# Nanobody substitutions against a Hyphomicrobiales histidine kinase

Target, a histidine kinase from Hyphomicrobiales: MPGLLRPEDLKMISLDAETEEYNRERDLKKKKAQQDKELREAFMSRKVAEKALAIDRVNNAIRIAAQNGQHHLQVITFPSSYCSDGGRRINIADPEWPTTLTGFAKDAYEFYDTELRPLGYKLRAEIISFPGGMPGEVAMSLAW

Starting nanobody, numbered sequentially rather than by an antibody scheme: EVQLVESGGGLVQAGGSLRLSCVASGITLEYSLLAWYRQPPGNERDWVATIKRSGTLYADSVKGRFTVSRDNAKNTLYLQMNSLEPEDTATYYCWDWNVDIWGQGTLVTVSS

Here is the predicted structure of the unmutated complex.
């Protein structure tokens, strides 16, 4: 039959629990960091779909938005940290903000600049969330 | 050079009010994303409030009691702190996110 726990055993139990919680928190941080790295890498390598398909998708989305009485359409969101300046030019609405785009956002902007801008469409970018008071997500939006 | 300097800290009774200032030199605050952080004794820095072009944001613990504002003519960021509690005791720092510069901090002590 096991005996009663001694006070020194309780101290060890408490220390083990503290260590286990510390390890769990560390492991969660590592997992999130790896997931963020993988998402960033995917974003950096992703390309706008083949032109004809991209045009069809944009036309369909624009038509639906217009039918609902809207004059704008959010087309992509991504973390502000993906911008070369962390979203700083977007934050102050600097006309040079497109030069800070990378990966898929840059590719999407180039598609807009080639195919949509000549038709009179406008493209905007805005930081739309501030988790913990810090810039979070950027949204790029088409407007007409 | 480029500096942010906080002031206005001190000792205050619980329930009291205090206004902190953060004066910038060498940079212009007008369009920056600006924040107040605080570091309670023996703890890590916690976010308090942010002011940006489109508005203000507050941590839940200070919402309704603290107000962040900016005076562009004086290039100064403010934090109005009302209904202070002992838990608000901390060194308060201002931060300009656009240029990634911190002030040196100002100590606020709230006695019970």
């Amino acid at each position: 039959m096991p005996g009663l726990l001694r006070p020194e055993d309780l101290k060890m139990i408490s220390l083990d629990a503290e260590t286990e919680e510390y390890n769990r928190e560390r492991d969660l941080k590592k997992k999130k960091a790896q997931q963020d790295k993988e998402l960033r890498e995917a974003f950096m390598s992703r390309k706008v779909a083949e032109k004809a398909l991209a045009i069809d998708r944009v036309n369909n989305a624009i038509r639906i938005a217009a039918q609902n009485g809207q004059h704008h359409l959010q087309v992509i969101t991504f973390p502000s940290s993906y911008c070369s300046d962390g979203g700083r030019r977007i934050n102050i609405a600097d006309p040079e903000w497109p030069t800070t785009l990378t990966g898929f956002a840059k590719d999407a902007y180039e598609f807009y600049d080639t195919e949509l801008r000549p038709l009179g469409y406008k493209l905007r970018a805005e930081i739309i969330s501030f988790p913990g008071g810090m810039p979070g997500e950027v949204a790029m939006s088409l407007a007409w | 050079e480029v500096q942010l300097v906080e002031s206005g800290g001190g000792l205050v009774q619980a329930g009291g009010s205090l206004r902190l200032s953060c004066v910038a030199s060498g940079i212009t605050l007008e369009y920056s994303l600006l924040a107040w952080y605080r570091q309670p004794p023996g703890n890590e820095r916690d976010w308090v409030a942010t002011i940006k072009r489109s508005g203000t944001l507050y941590a839940d613990s200070v919402k309704g009691r603290f107000t962040v504002s900016r005076d562009n003519a004086k290039n100064t960021l403010y934090l109005q702190m009302n209904s202070l509690e002992p838990e608000d005791t901390a060194t308060y720092y201002c931060w300009d996110w656009n240029v990634d510069i911190w002030g040196q901090g100002t100590l606020v002590t709230v006695s019970s």

All structures and outcomes here, however plausible, are computed predictions rather than measurements.

## Round 1

The binder receives tyrosine in place of Leu33, a CDR1 residue that rests against target Phe130 and Pro135. The variant ranks lower than the starting design, which remains the running best. No reliable pose emerges, but the larger ring may fit poorly against this target loop.

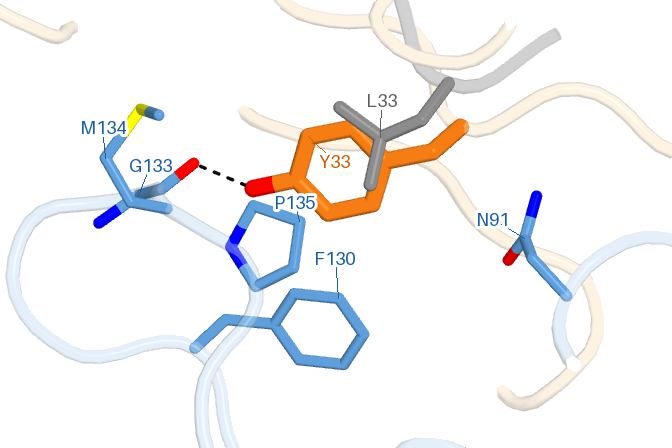
Tyrosine (orange) in place of binder Leu33 (gray), with target Asn91, Phe130, Gly133, Met134 and Pro135 in blue. Each close-up shows one of several predicted models, with close polar atoms joined by dashes; the description keeps to bonds found in a majority of the models.

## Round 2

Threonine in place of binder Leu33 alters the same contact with target Phe130 and Pro135. This design ranks lower, and its placement is uncertain. With both a larger and a smaller polar replacement falling behind, leucine's shape and nonpolar surface probably suit the site.

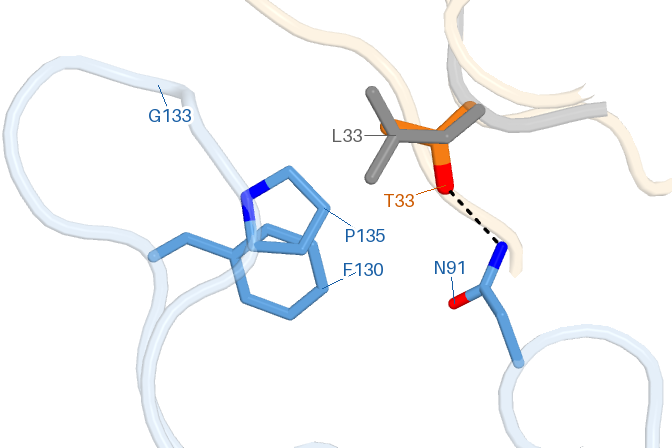
Threonine in place of binder Leu33, beside target Asn91, Phe130, Gly133 and Pro135.

## Round 3

In CDR2, glutamine goes in place of Lys52, which lies against target Phe130. The result ranks lower. Its contacts cannot be trusted, though glutamine may cover an aromatic ring less well than lysine's long, positively tipped chain.

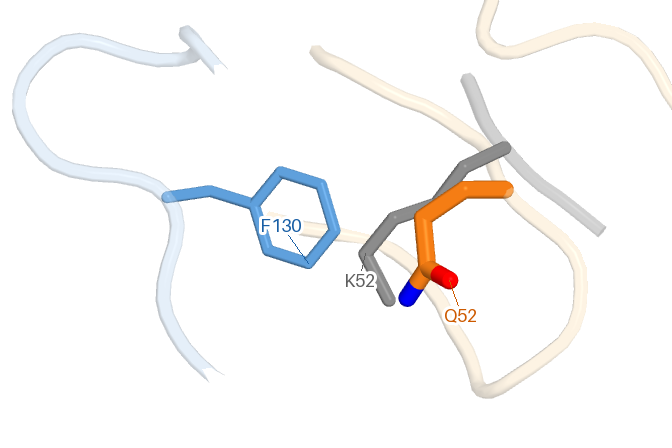
Glutamine in place of binder Lys52, with target Phe130.

## Round 4

This round puts phenylalanine in place of Leu57, another CDR2 neighbor of target Phe130. The substitution ranks lower and yields no dependable pose. Since both side chains are hydrophobic, the difficulty may be the ring's bulk or shape.

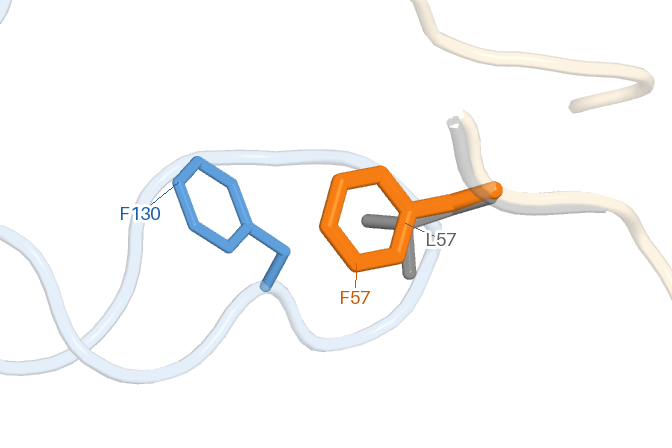
Phenylalanine in place of binder Leu57, overlaid on the earlier design's pose near target Phe130.

## Round 5

Serine in place of binder Lys52 shortens a side chain that meets target Phe130. The design ranks far lower. Its pose is unresolved, but the larger drop with serine than with glutamine suggests that reach matters here.

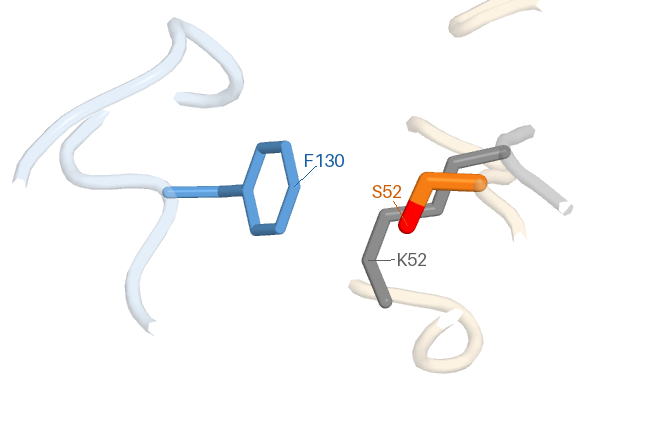
Serine in place of binder Lys52, with target Phe130.

## Round 6

CDR3 takes glutamine in place of Asp100, which only grazes target Arg88. The variant ranks lower, without a reliable placement. Losing a negative charge near arginine could be costly even where direct contact is slight.

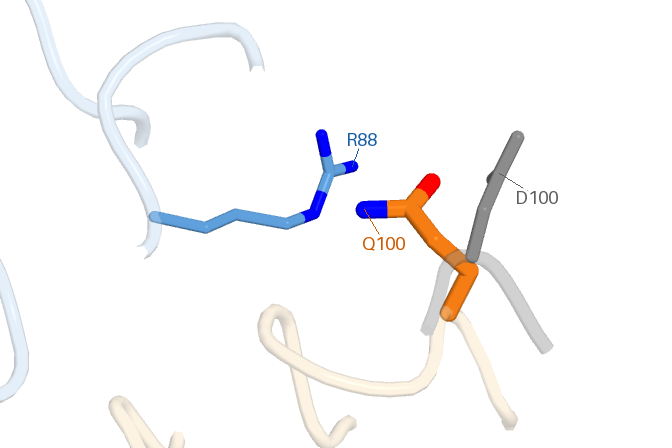
Glutamine in place of binder Asp100, near target Arg88.

## Round 7

Two binder substitutions come together: lysine in place of Tyr31, which leans on target Ile92, and isoleucine in place of Thr50, which hydrogen-bonds to the backbone of target Gly133. The pair ranks lower, leaving the starting design as the running best. No trustworthy pose results. Isoleucine lacks threonine's bonding hydroxyl and lysine brings charge toward a nonpolar residue, so either could be responsible.

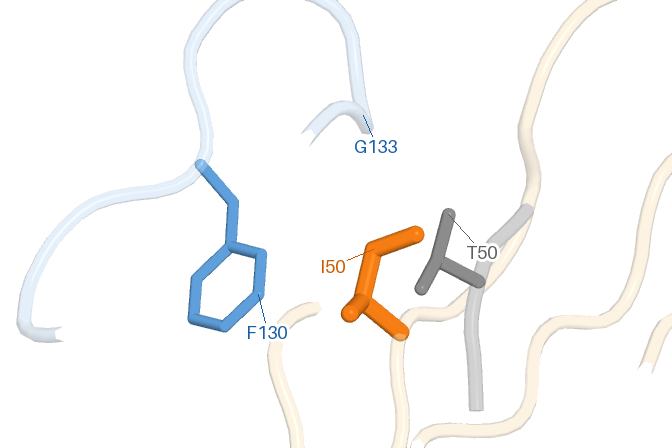
Isoleucine in place of binder Thr50, with target Phe130 and Gly133.

## Round 8

Isoleucine goes in place of Ser32, a CDR1 residue in marginal contact with target Asn91. This variant ranks higher and becomes the running best. The new side chain brushes target Asn91 and Ile92, while binder Asn98 gains a hydrogen bond to the backbone of target Arg88. The benefit may therefore be partly indirect.

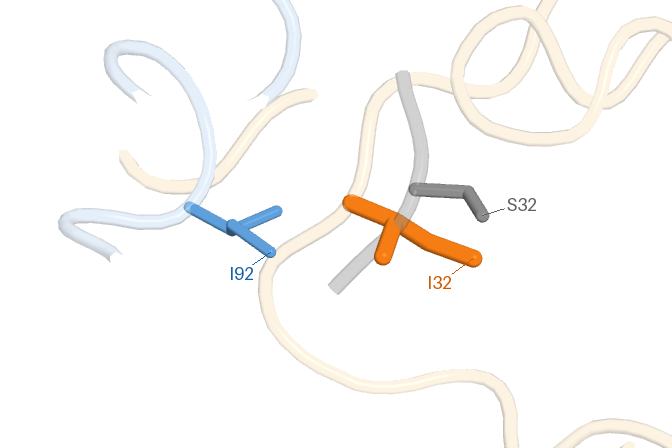
Isoleucine in place of binder Ser32, beside target Ile92.

## Round 9

Serine returns in place of binder Ile32, which brushes target Asn91 and Ile92, and CDR3 takes leucine in place of Trp95, which rests on target Met134. Ranking higher, the combination becomes the running best. Binder Ser32 grazes target Asn91, binder Leu95 only skims target Met134, and binder Tyr31 regains contact with target Ile92. The hydrogen bond gained in round 8 disappears.

Because Leu95 is now the only difference from the starting design, it accounts for the gain over that sequence. Its lighter contact does not explain why, although a smaller side chain might let CDR3 settle more easily.

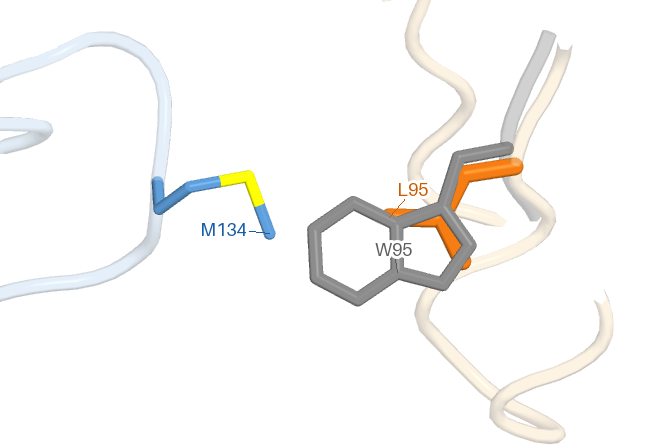
Leucine in place of binder Trp95, with target Met134.

## Round 10

The binder receives serine in place of Leu57, which sits against target Phe130. It ranks far lower. Serine leaves that ring and merely grazes target Gly133. Binder Tyr31 and Trp97 lose contact with target Ile92 and Gly86, respectively, and the backbone of binder Asn98 loses its hydrogen bond to target Arg88. A new salt bridge between binder Asp100 and that arginine apparently cannot compensate.

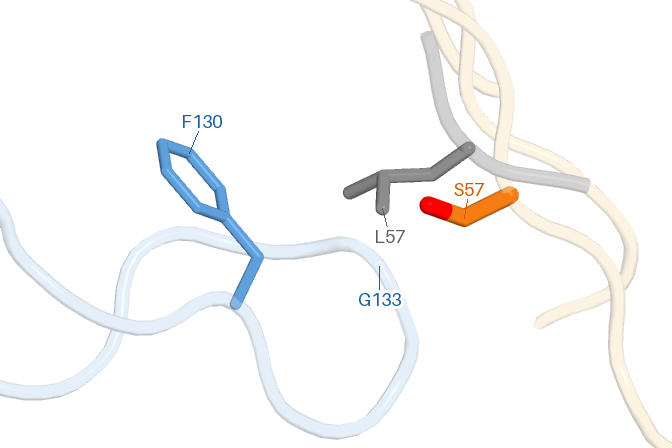
Serine in place of binder Leu57, near target Phe130 and Gly133.

## Round 11

Threonine goes in place of Asn98, a CDR3 residue that hydrogen-bonds to target Asn91 and, through its own backbone, to target Arg88. The substitution ranks lower. Both bonds vanish, leaving faint contacts with target Arg88, Asn91 and Ile92. Binder Tyr37 gains contact with target Met134, but binder Tyr31, Thr50 and Trp97 each lose some packing. Threonine's short, branched side chain probably cannot reproduce the bonding geometry.

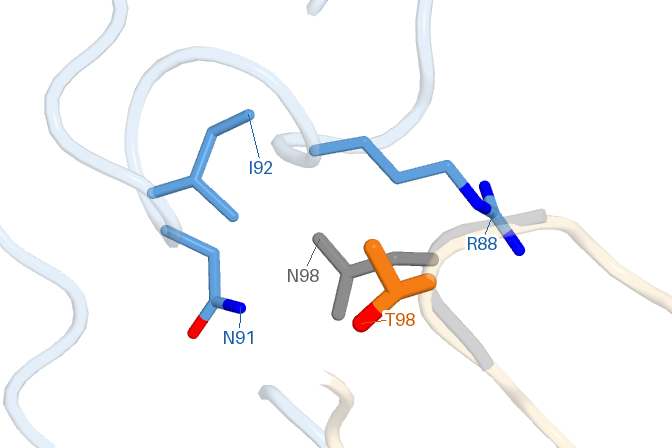
Threonine in place of binder Asn98, with target Arg88, Asn91 and Ile92.

## Round 12

This round puts glutamate in place of binder Trp97, which spans target Gly86, Arg88, Asn91, Met134 and Pro135 and hydrogen-bonds to that arginine through its own backbone. The result ranks far lower, with no credible pose. A charged, flexible chain is probably a poor substitute for a broad ring joining two stretches of the target.

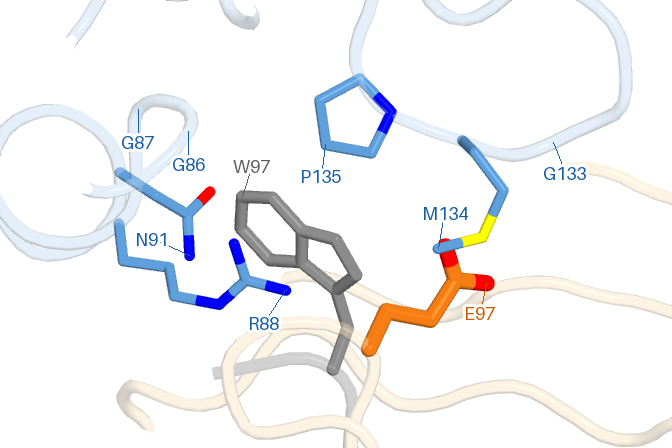
Glutamate in place of binder Trp97, overlaid on the earlier design's pose near target Gly86, Arg88, Asn91, Met134 and Pro135.

## Round 13

The binder takes tryptophan in place of Leu33 and serine in place of Leu57. Both leucines touch target Phe130, and the first also meets target Met134 and Pro135. Together the substitutions rank far lower, and the pose is uncertain. Ser57 alone produces a large drop in round 10, so tryptophan's share cannot be judged.

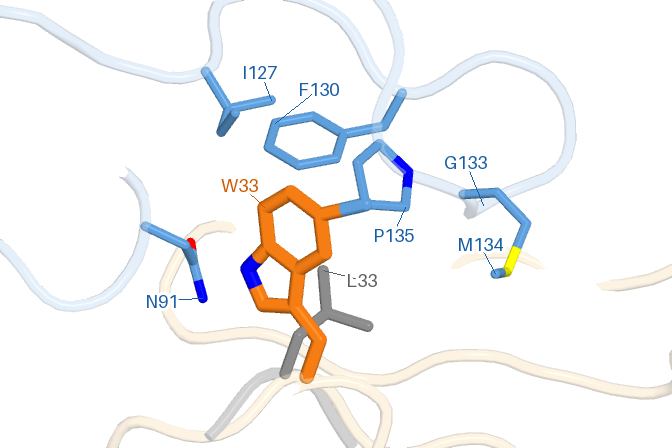
Tryptophan in place of binder Leu33, among target Asn91, Ile127, Phe130, Gly133, Met134 and Pro135.

## Round 14

Glutamine in place of binder Asn98 lengthens the residue that hydrogen-bonds to target Arg88 and Asn91. The design ranks higher, and Gln98 joins Leu95 in the running best. Glutamine keeps both bonds, adds one to the backbone of target Arg88 and lies against that residue. Binder Tyr31 and Trp97 lose their respective contacts with target Ile92 and Gly86. The extra methylene plausibly positions the amide well enough to outweigh those losses.

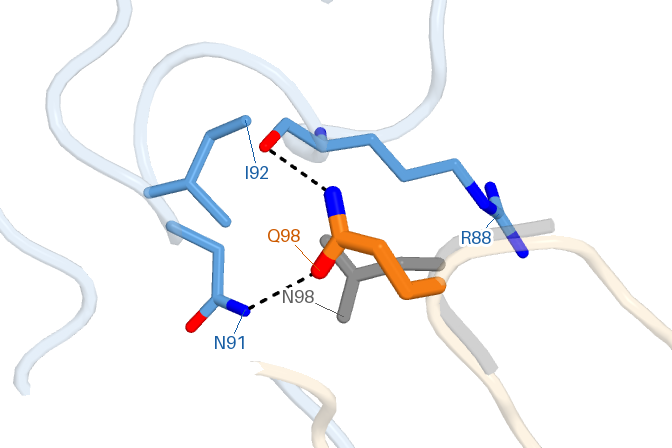
Glutamine in place of binder Asn98, with target Arg88, Asn91 and Ile92.

## Round 15

Tryptophan in place of binder Leu33, which contacts target Phe130, Met134 and Pro135, is paired with asparagine in place of binder Val99, which has no consistent target partner. This variant ranks far lower. The tryptophan meets target Asn91, Ile127, Phe130 and Pro135 and hydrogen-bonds to the backbone of target Gly133, but does not keep the packing against Met134. Binder Asp100 gains a salt bridge with target Arg88.

These added contacts do not explain the drop. Crowding at binder position 33 or a change in CDR3 shape could contribute, and the two cannot be separated.

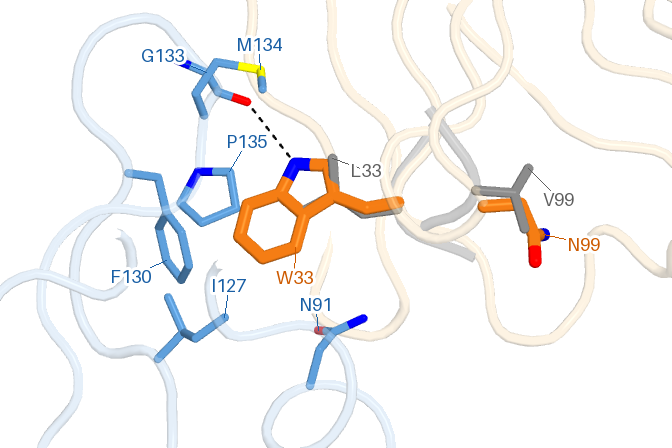
Tryptophan in place of binder Leu33 and asparagine in place of Val99, with target Asn91, Ile127, Phe130, Gly133, Met134 and Pro135.

## Round 16

Glutamine goes in place of binder Lys52, still against target Phe130, this time alongside binder Leu95 and Gln98. Against the running best, it ranks far lower. No reliable contacts emerge, but agreement with rounds 3 and 5 suggests a need for lysine's length, charge or both.

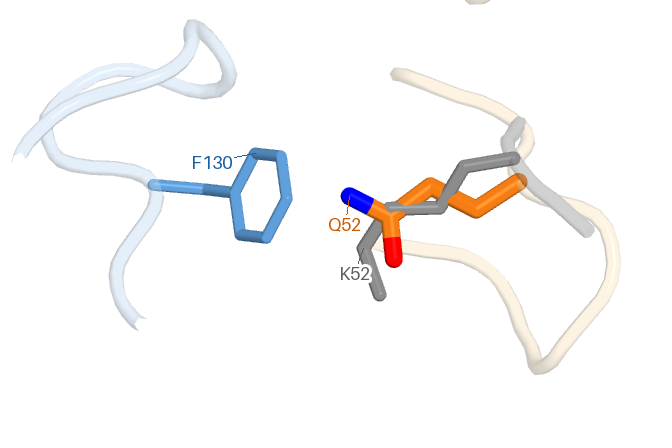
Glutamine in place of binder Lys52, overlaid on the earlier design's pose beside target Phe130.

## Round 17

Phenylalanine in place of binder Trp97 shrinks the ring that contacts target Arg88, Asn91, Met134 and Pro135. The variant ranks far lower and cannot be placed with confidence. Taken with round 12, this suggests that the site favors tryptophan's full double ring, with aromatic character alone being insufficient.

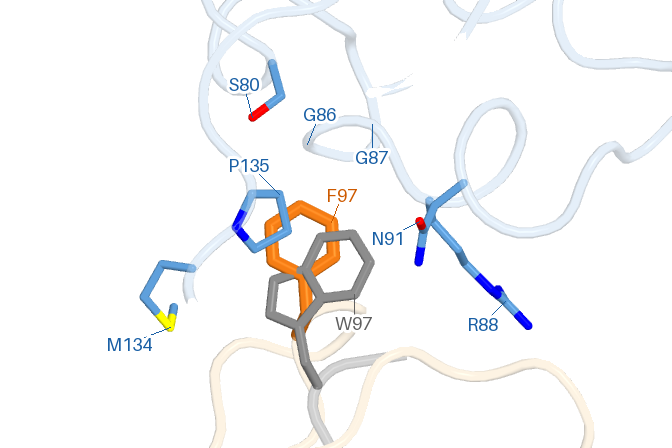
Phenylalanine in place of binder Trp97, near target Gly86, Gly87, Arg88, Asn91, Met134 and Pro135.

## Final design and what the predictions favor

The overall best is the round 14 design, with leucine in place of Trp95 and glutamine in place of Asn98. It ranks far higher than the start, and its interface is predicted with moderate confidence.

Final sequence: EVQLVESGGGLVQAGGSLRLSCVASGITLEYSLLAWYRQPPGNERDWVATIKRSGTLYADSVKGRFTVSRDNAKNTLYLQMNSLEPEDTATYYCLDWQVDIWGQGTLVTVSS

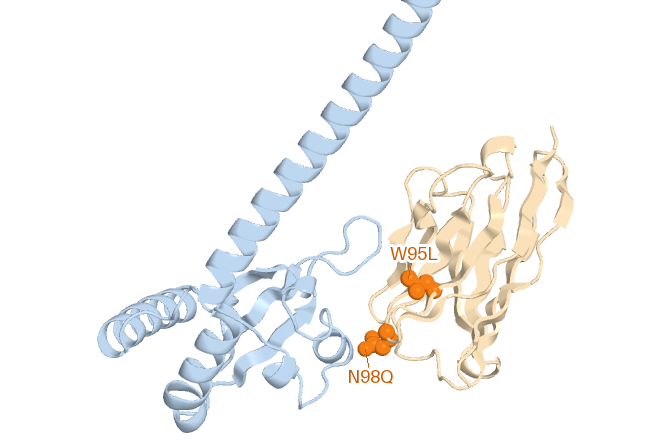
The final complex, with the target in pale blue, the binder in pale orange, and binder Leu95 and Gln98 as orange spheres.

Around target Phe130, the predictions favor medium-sized aliphatic side chains at binder positions 33 and 57 and a long, positive lysine at 52. Binder Trp47 lies against target Gly132 and Gly133, and binder Thr50 hydrogen-bonds to the latter's backbone, although neither binder residue is varied alone.

In CDR3, they favor tryptophan at 97 to bridge target Arg88 and Asn91 with Met134 and Pro135. Binder position 98 does best with an amide, preferably glutamine, hydrogen-bonding to target Arg88 and Asn91. Leucine is preferred to tryptophan at binder position 95, and aspartate to glutamine at 100.

The predictions disfavor shrinking binder Trp97 or Lys52, putting threonine at 98, and exchanging Leu33 or Leu57 for aromatic or small polar residues.